# Mutations in an antibody Fv directed at a Schumannella stress-response A/B barrel protein

## The sequences and the site

The target was a stress-response A/B barrel domain-containing protein from Schumannella, possibly represented by a single domain: MLRHVLIFTLKSDDPTEKAHQVAEIRAKLVGLMDVIPEIKRMDVPADSTGIPRNGDFAIDSDFDDAAGLQAYIDHPAHVEVAKFIGTLVASRAAIDFTL

The starting binder was an antibody Fv with heavy and light variable domains: VH: EVQLLESGGGLVQPGGSLRLSCAASGFDFDEYPMNWVRQAPGKGLEWVSSIDQNGGDTYYADSVKGRFTISRDNSKNTLYLQMNSLRAEDTAVYYCAGGRQLGMLRVWGQGTTVTVSS VL: DIQMTQSPSSLSASVGDRVTITCRSSQRLILGVNWYQQKPGKAPKLLIFVTNTLASGVPSRFRGSGSETDFTLTISGLQPEDSATYYCQQFDGFPFTFGGGTKVEIK

In silico complex, binder last:
């Protein structure tokens, strides 16, 4: 099992707009589980604390292996969702690790 | 393969009752919120009811509140709709449908027909 | 309740045409819209979710767009098998509501 974790900061500084953007992003990403069978788990938590150094939301996901992760990354549906997310985010960081 | 199969439809008089069942297979049913959606003859789609994955939260259209009860038995991979006090306007094809999010209707059954007529 | 208004109610077009169906909500939507295709005597089929993401197995000639209250489904290069009724749907809140449908017919 390979865990794929990303942390994002949104461009917006309005808390209401950020909450709406995260809700839409979550709906899109969770929806990909019905399109991309390689996704074994997809969670999209928002930051609960508001600590200024924290990101705004995360992708917390599982795949069987690196080939499954690569199939997800290259999938046309993911490419479109990633493009949408890219229009909204100021920064991202990622870590992939085995369980 | 992913499949939803409705049953229990039929002809019933106004004021009568029916219980619809929806048998699920090919996926982890207990991870899916489920819905009933109906379609009157020649008409569009109308959401009827939803239930979360565990059966803890249920939701109803105003037109059926107090008359219809949605439930599920995850040990049998089955969704139910108990319909009481049926009216002519309840005549429709009833679909069960679901996805990993409430209101996301990726998987649909083929429907079961309910006719309410004297 | 959030009302969804589709336009047109029906249309007739030739194979190869570009077809555009519009869907307007009575309120700003946070989650966008889903689009469904229904052929006569069949259950609906999810085409597009959350405005513009194609469901599994849906051809790339289908495209969704829009934001807030105004959404569109576009079919570029209409095919005979695209003859169906199309519904938009909001799932921001209960009751989940559908548009009235758009029947697409091939000339």

Residues are numbered sequentially along each chain, not by an antibody numbering scheme. All structures and outcomes described here were predicted computationally, and none was measured in an experiment.

The site was a helical surface formed by target residues between His20 and Val35, together with Ala77, Glu80 and Val81. In the starting design, CDR-H3 placed heavy Arg100 against target Met33 and paired heavy Arg106 with target Asp34. Heavy Gln101 lay on target Ala27 and Val30, hydrogen bonding to the backbone of the former.

From CDR-L1, light Ile30 and Leu31 met target His20 and Ala23, respectively. Light Phe49, in the framework, covered target Gly31 and Val35. In CDR-L2, light Val50 and Asn52 engaged target Lys28, while light Ser56 rested on target Val35.

## Trial 1: heavy Y32A

The CDR-H1 mutation heavy Y32A was predicted to strengthen binding to the target. The tyrosine had only grazed target Asp34, and the alanine made no lasting contact, so direct interactions did not explain the gain. Removing the ring may have given neighbouring residues room to settle. The mutation was carried forward.

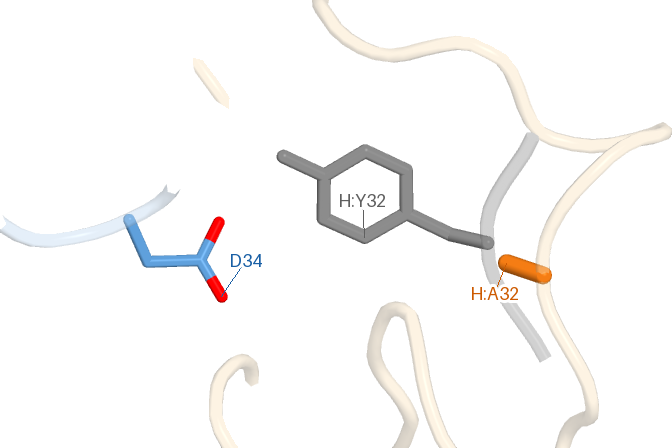
Heavy Y32A near target Asp34, with the old side chain in gray, the new one in orange and the target residue in blue. Only one of the repeated predictions is pictured each time, with dashes for its possible hydrogen bonds; the description keeps to bonds found in a majority of the models.

## Trial 2: light V50L

Predicted affinity following light V50L was much lower than that of the best design so far. The CDR-L2 valine had sat against target Ala27 and Lys28, with its backbone hydrogen bonded to the lysine. The leucine variant could not be placed reliably and was discarded. A longer side chain plausibly did not fit where the loop approached the helix so closely.

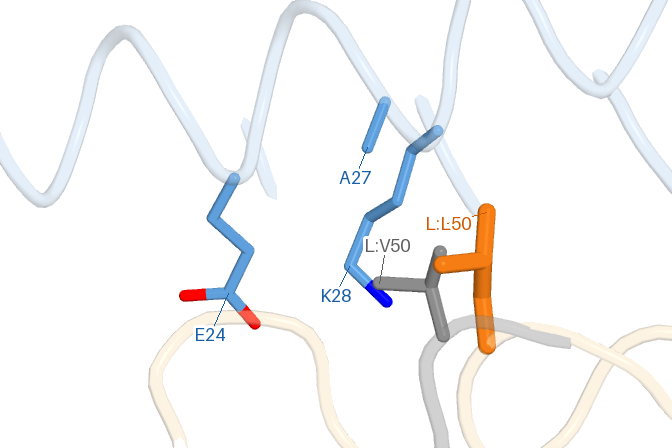
Light V50L with target Glu24, Ala27 and Lys28.

## Trial 3: light N52Y

Carrying light N52Y, the modelled complex appeared far less stable than that of the best design so far. The CDR-L2 asparagine had hydrogen bonded to target Lys28, whereas tyrosine merely lay against it. Contact with a bulky ring apparently could not replace a compact polar partner for the lysine's amino group, and asparagine was retained.

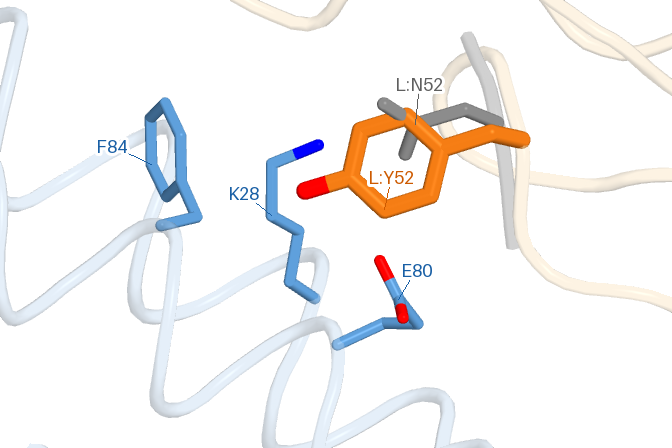
Light N52Y with target Lys28, Glu80 and Phe84.

## Trial 4: light I30L

The light I30L variant was expected to bind much less tightly than the best design so far. Both side chains at this CDR-L1 position rested on target His20, leaving the loss unexplained by contacts. Branching at the beta carbon may have helped isoleucine shape the loop. The mutation was dropped.

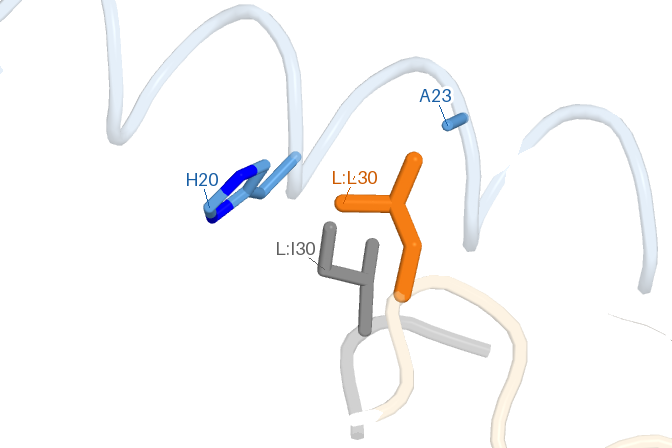
Light I30L beside target His20 and Ala23.

## Trial 5: light L31I

Light L31I was computed to be strongly unfavorable for binding. In CDR-L1, leucine had fitted against target Ala23, but isoleucine only brushed target Glu24 and Ala27. A salt bridge that heavy Arg100 made with target Asp34 in the best design so far also disappeared. Moving the branch toward the backbone may thus have disturbed the seating of both chains, and leucine was kept.

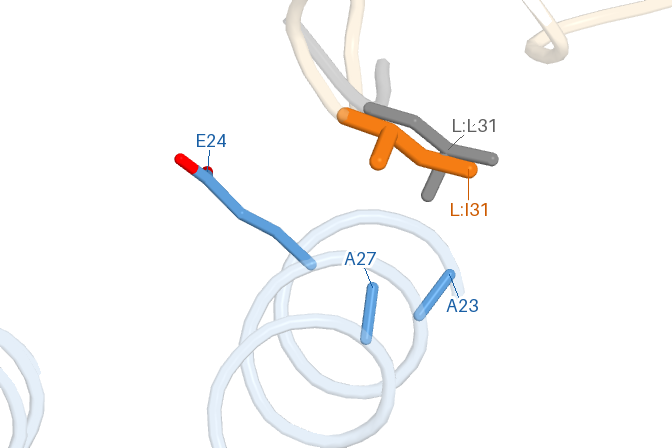
Light L31I with target Ala23, Glu24 and Ala27.

## Trial 6: heavy M104L

The CDR-H3 mutation heavy M104L was predicted to weaken binding. Methionine had made glancing contact with target Ala27, and leucine had no consistent partner on the target. The flexible, unbranched methionine perhaps suited this space better, although so marginal a contact was weak evidence. The mutation was not adopted.

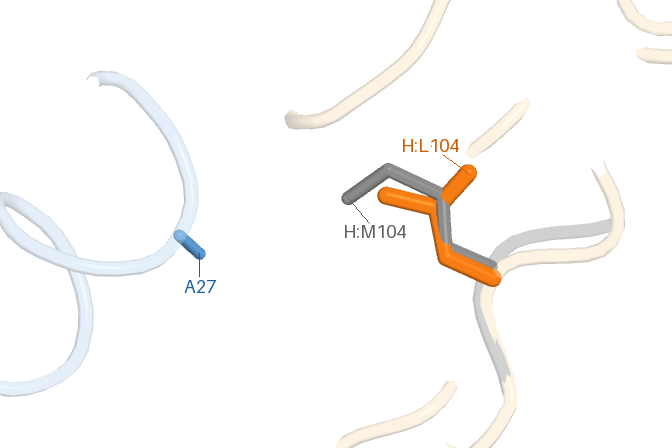
Heavy M104L near target Ala27.

## Trial 7: light S56E

Computed affinity following light S56E turned out lower. At this stage the CDR-L2 serine only skimmed target Asp34 and Val35, and glutamate did the same. The contacts gave no clear cause, but a carboxylate close to the target's aspartate could have been repelled. Serine stayed in place.

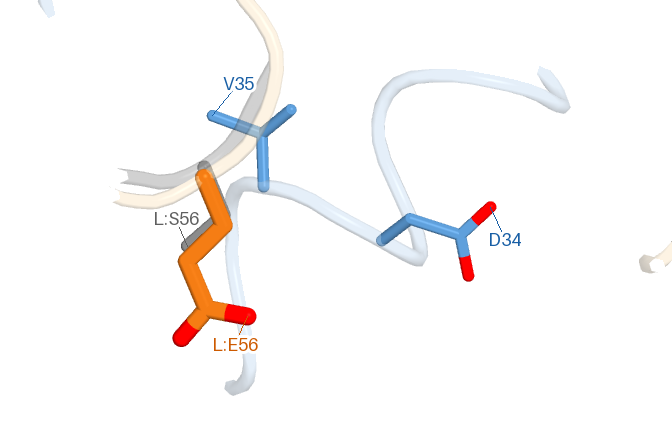
Light S56E with target Asp34 and Val35.

## Trial 8: heavy R106F

With heavy R106F, the predicted complex appeared more stable than that of the best design so far. The CDR-H3 arginine had lain against target Asp34 and formed a salt bridge with it. Phenylalanine gave up the charge pair but spread across target Gly31, Asp34 and Val35. Heavy Arg100 also exchanged its salt bridge to target Asp34 for packing and a backbone hydrogen bond, while light Phe49 gained contact with target Lys28.

Because glycine leaves the surface of a helix exposed, a flat ring probably complemented this patch better than a flexible, charged side chain. The mutation was carried forward, giving heavy Y32A + R106F.

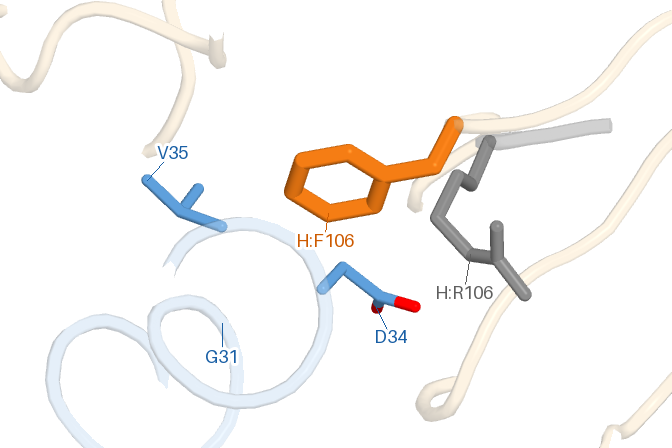
Heavy R106F with target Gly31, Asp34 and Val35.

## Trial 9: heavy D30S

The heavy D30S variant was expected to bind about as well as the best design so far. Neither aspartate nor serine at this CDR-H1 position made persistent contact with the target, which probably explained why removing the charge mattered little. Aspartate was retained.

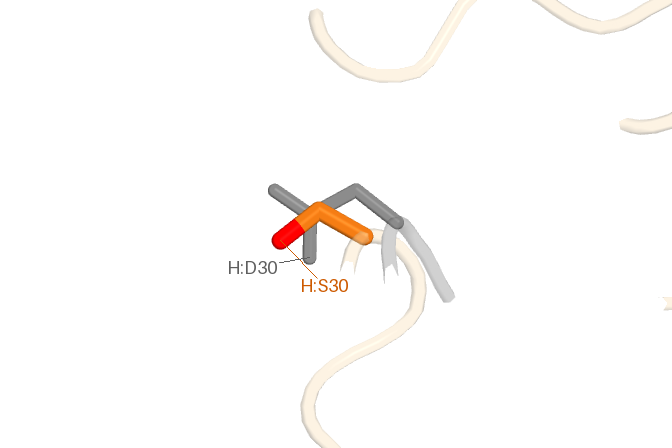
Heavy D30S, with no target residue close enough to be drawn.

## Trial 10: light L54R

Light L54R had essentially no effect on predicted binding. The CDR-L2 leucine had lightly touched target Val35 and Ala77, whereas arginine formed a salt bridge with target Glu80. The cost of desolvating and ordering the long side chain may have cancelled that attraction. The mutation was not taken further.

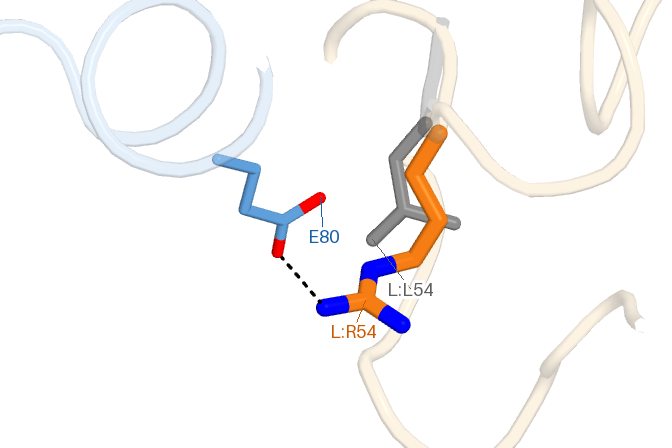
Light L54R with target Glu80.

## Trial 11: heavy G99D

The CDR-H3 mutation heavy G99D was predicted to weaken binding severely. Glycine had been just within reach of target Asp34, and the aspartate variant yielded no trustworthy bound arrangement. Charge repulsion, crowding or the loss of a backbone conformation accessible to glycine could each have contributed. Glycine was kept.

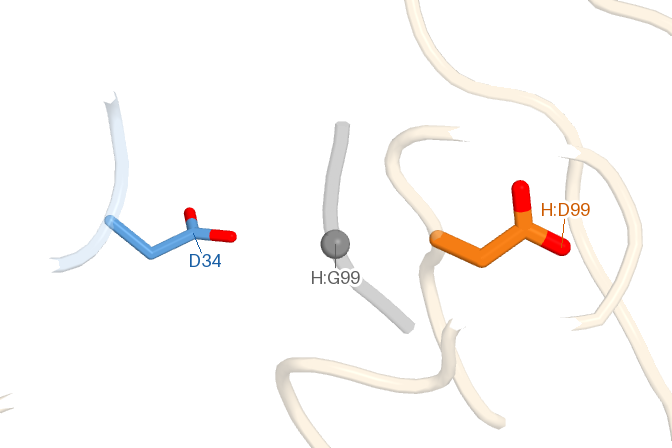
Heavy G99D near target Asp34.

## Trial 12: light A55Y

Modelled affinity after light A55Y was lower than that of the best design so far. In CDR-L2, alanine had scarcely reached target Val35. Tyrosine made fuller contact with that valine, but heavy Phe106 lost its own, suggesting that the rings competed for the same surface. The mutation was set aside.

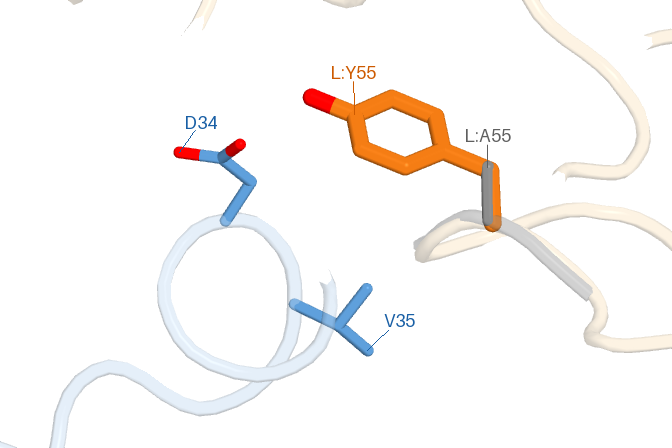
Light A55Y with target Asp34 and Val35.

## Trial 13: light S56L

Carrying light S56L, the computed complex appeared less stable than that of the best design so far. Serine by now rested against target Val35 again, and leucine, although larger and more hydrophobic, only grazed it. Together with the glutamate result, this suggested that the position suited a small side chain. Serine was again retained.

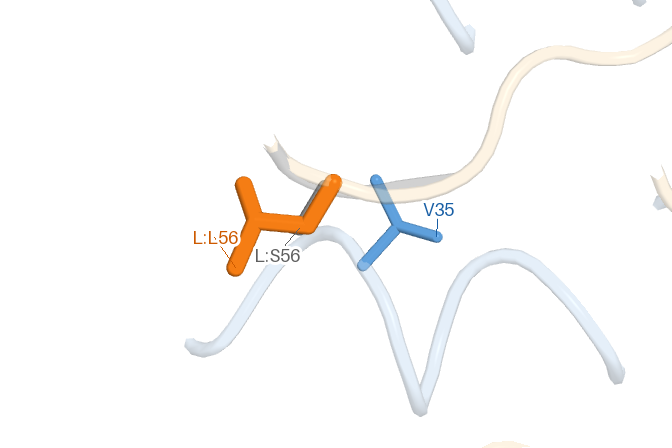
Light S56L beside target Val35.

## Trial 14: light F49L

The light F49L variant was expected to bind far less tightly than the best design so far. The framework phenylalanine had spanned target Lys28, Gly31 and Val35, of which leucine kept only Gly31. Heavy Phe106 also lost its packing against target Gly31 and Val35, and light Thr53 its hydrogen bond to target Lys28.

A new hydrogen bond from light Ser56 to the backbone of target Val35 evidently did not compensate. The ring seemed to organise its neighbours as well as cover the helix, and it was preserved.

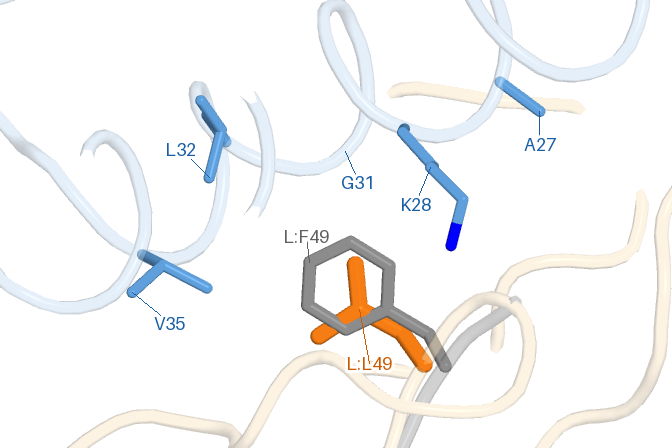
Light F49L with target Ala27, Lys28, Gly31, Leu32 and Val35.

## Trial 15: light T53V

Light T53V was computed to be favorable for binding. The CDR-L2 threonine had hydrogen bonded to target Lys28. Valine, similar in shape but with a methyl in place of the hydroxyl, nestled against target Lys28, Ala77 and Val81. Light Asn52 gained a hydrogen bond to target Glu80, while light Ser56 lost its packing against target Val35.

The alanine, valine and aliphatic stem of the lysine on the target probably formed a patch better suited to a nonpolar residue. The mutation was carried forward alongside heavy Y32A + R106F.

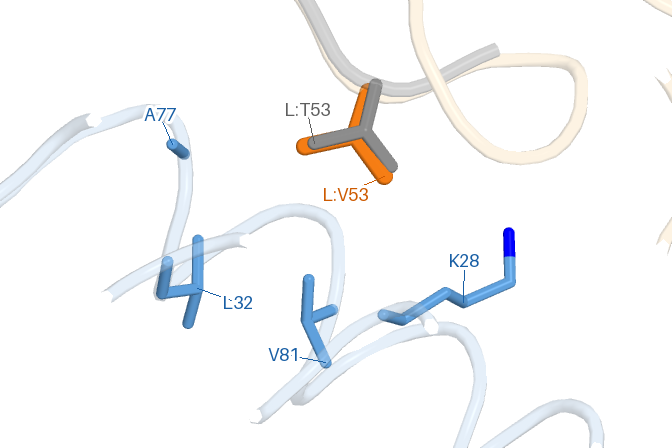
Light T53V with target Lys28, Leu32, Ala77 and Val81.

## Trial 16: light V50Q

The CDR-L2 mutation light V50Q was predicted to weaken binding greatly. Valine had still supplied its contacts with target Ala27 and Lys28 and its backbone hydrogen bond, but glutamine gave no dependable placement. Since nonpolar leucine and polar glutamine both fared badly, extra length or lost beta branching seemed a likelier cause than polarity. Valine remained.

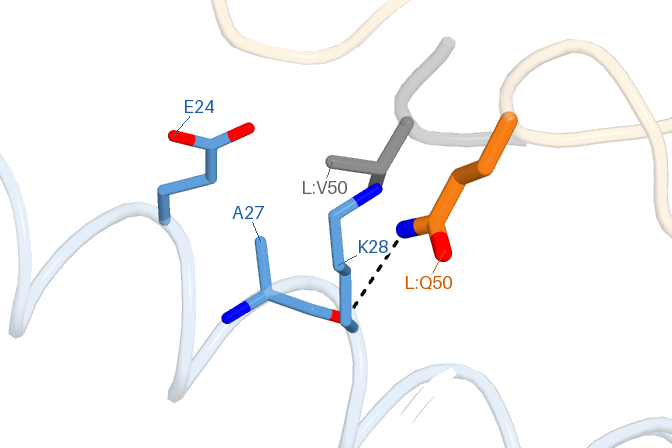
Light V50Q with target Glu24, Ala27 and Lys28.

## Trial 17: heavy R100H

Predicted affinity following heavy R100H was about unchanged. Like the CDR-H3 arginine, histidine lay against target Met33 and Asp34 and made a backbone hydrogen bond to the latter. It added a further hydrogen bond to that aspartate, while the one between light Asn52 and target Glu80 was lost. These changes may have balanced, and arginine was kept.

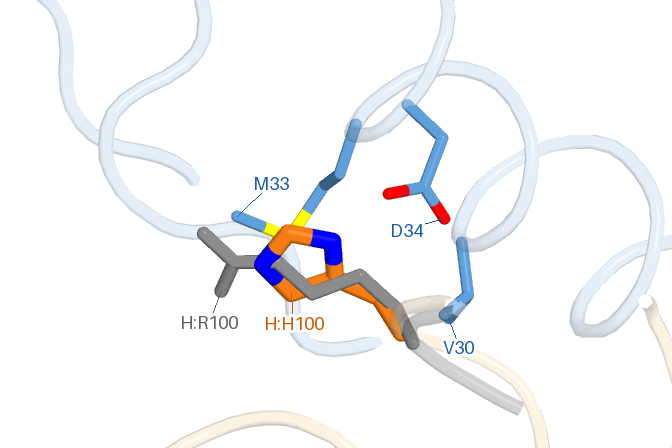
Heavy R100H with target Val30, Met33 and Asp34.

## Heavy Y32A + heavy R106F + light T53V

The best design overall combined heavy Y32A + heavy R106F + light T53V. It was predicted to bind far better than the starting Fv, and its interface was modelled with confidence.

Its sequence was: VH: EVQLLESGGGLVQPGGSLRLSCAASGFDFDEAPMNWVRQAPGKGLEWVSSIDQNGGDTYYADSVKGRFTISRDNSKNTLYLQMNSLRAEDTAVYYCAGGRQLGMLFVWGQGTTVTVSS VL: DIQMTQSPSSLSASVGDRVTITCRSSQRLILGVNWYQQKPGKAPKLLIFVTNVLASGVPSRFRGSGSETDFTLTISGLQPEDSATYYCQQFDGFPFTFGGGTKVEIK

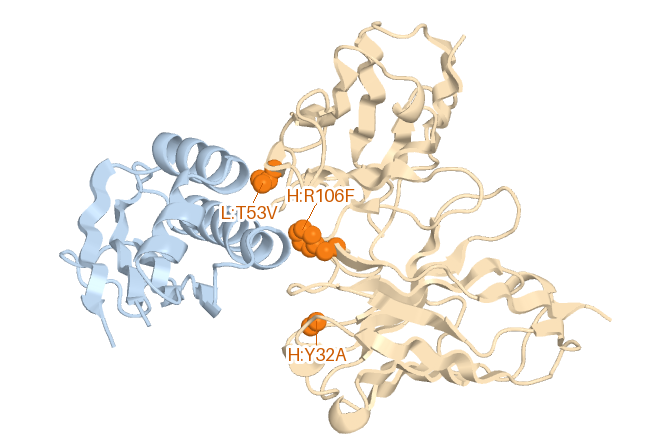
The whole final complex, with the target in pale blue, the binder in pale orange and the side chains that differ from the start as orange spheres.

## What the predictions favored against this target

The predictions favored aromatic cover over target Gly31 and Val35, supplied by light Phe49 and heavy Phe106. Around target Lys28 they preferred compact residues with distinct roles: light Val50 for close packing and a backbone hydrogen bond, light Asn52 for hydrogen bonds to the lysine and target Glu80, and light Val53 for nonpolar contact extending to target Ala77 and Val81.

At target His20 and Ala23, shape appeared to matter beyond hydrophobicity, since neither light Ile30 nor light Leu31 tolerated its isomer. Heavy position 100 accepted either arginine or histidine against target Met33 and Asp34. Heavy Gln101 retained its contacts with target Ala27 and Val30 but was never varied. At the margins, the predictions preferred methionine at heavy position 104 and the small residues heavy Ala32, heavy Gly99, light Ala55 and light Ser56.

They disfavored longer side chains at light position 50, a bulky ring at light position 52, added bulk beside target Val35 and new acidic residues near target Asp34. Salt bridges were a poor guide, as one gained with target Glu80 brought no predicted benefit and those with target Asp34 were dispensable. Overall, the predictions favored closely fitted nonpolar contact across the helices, with a polar partner kept for target Lys28.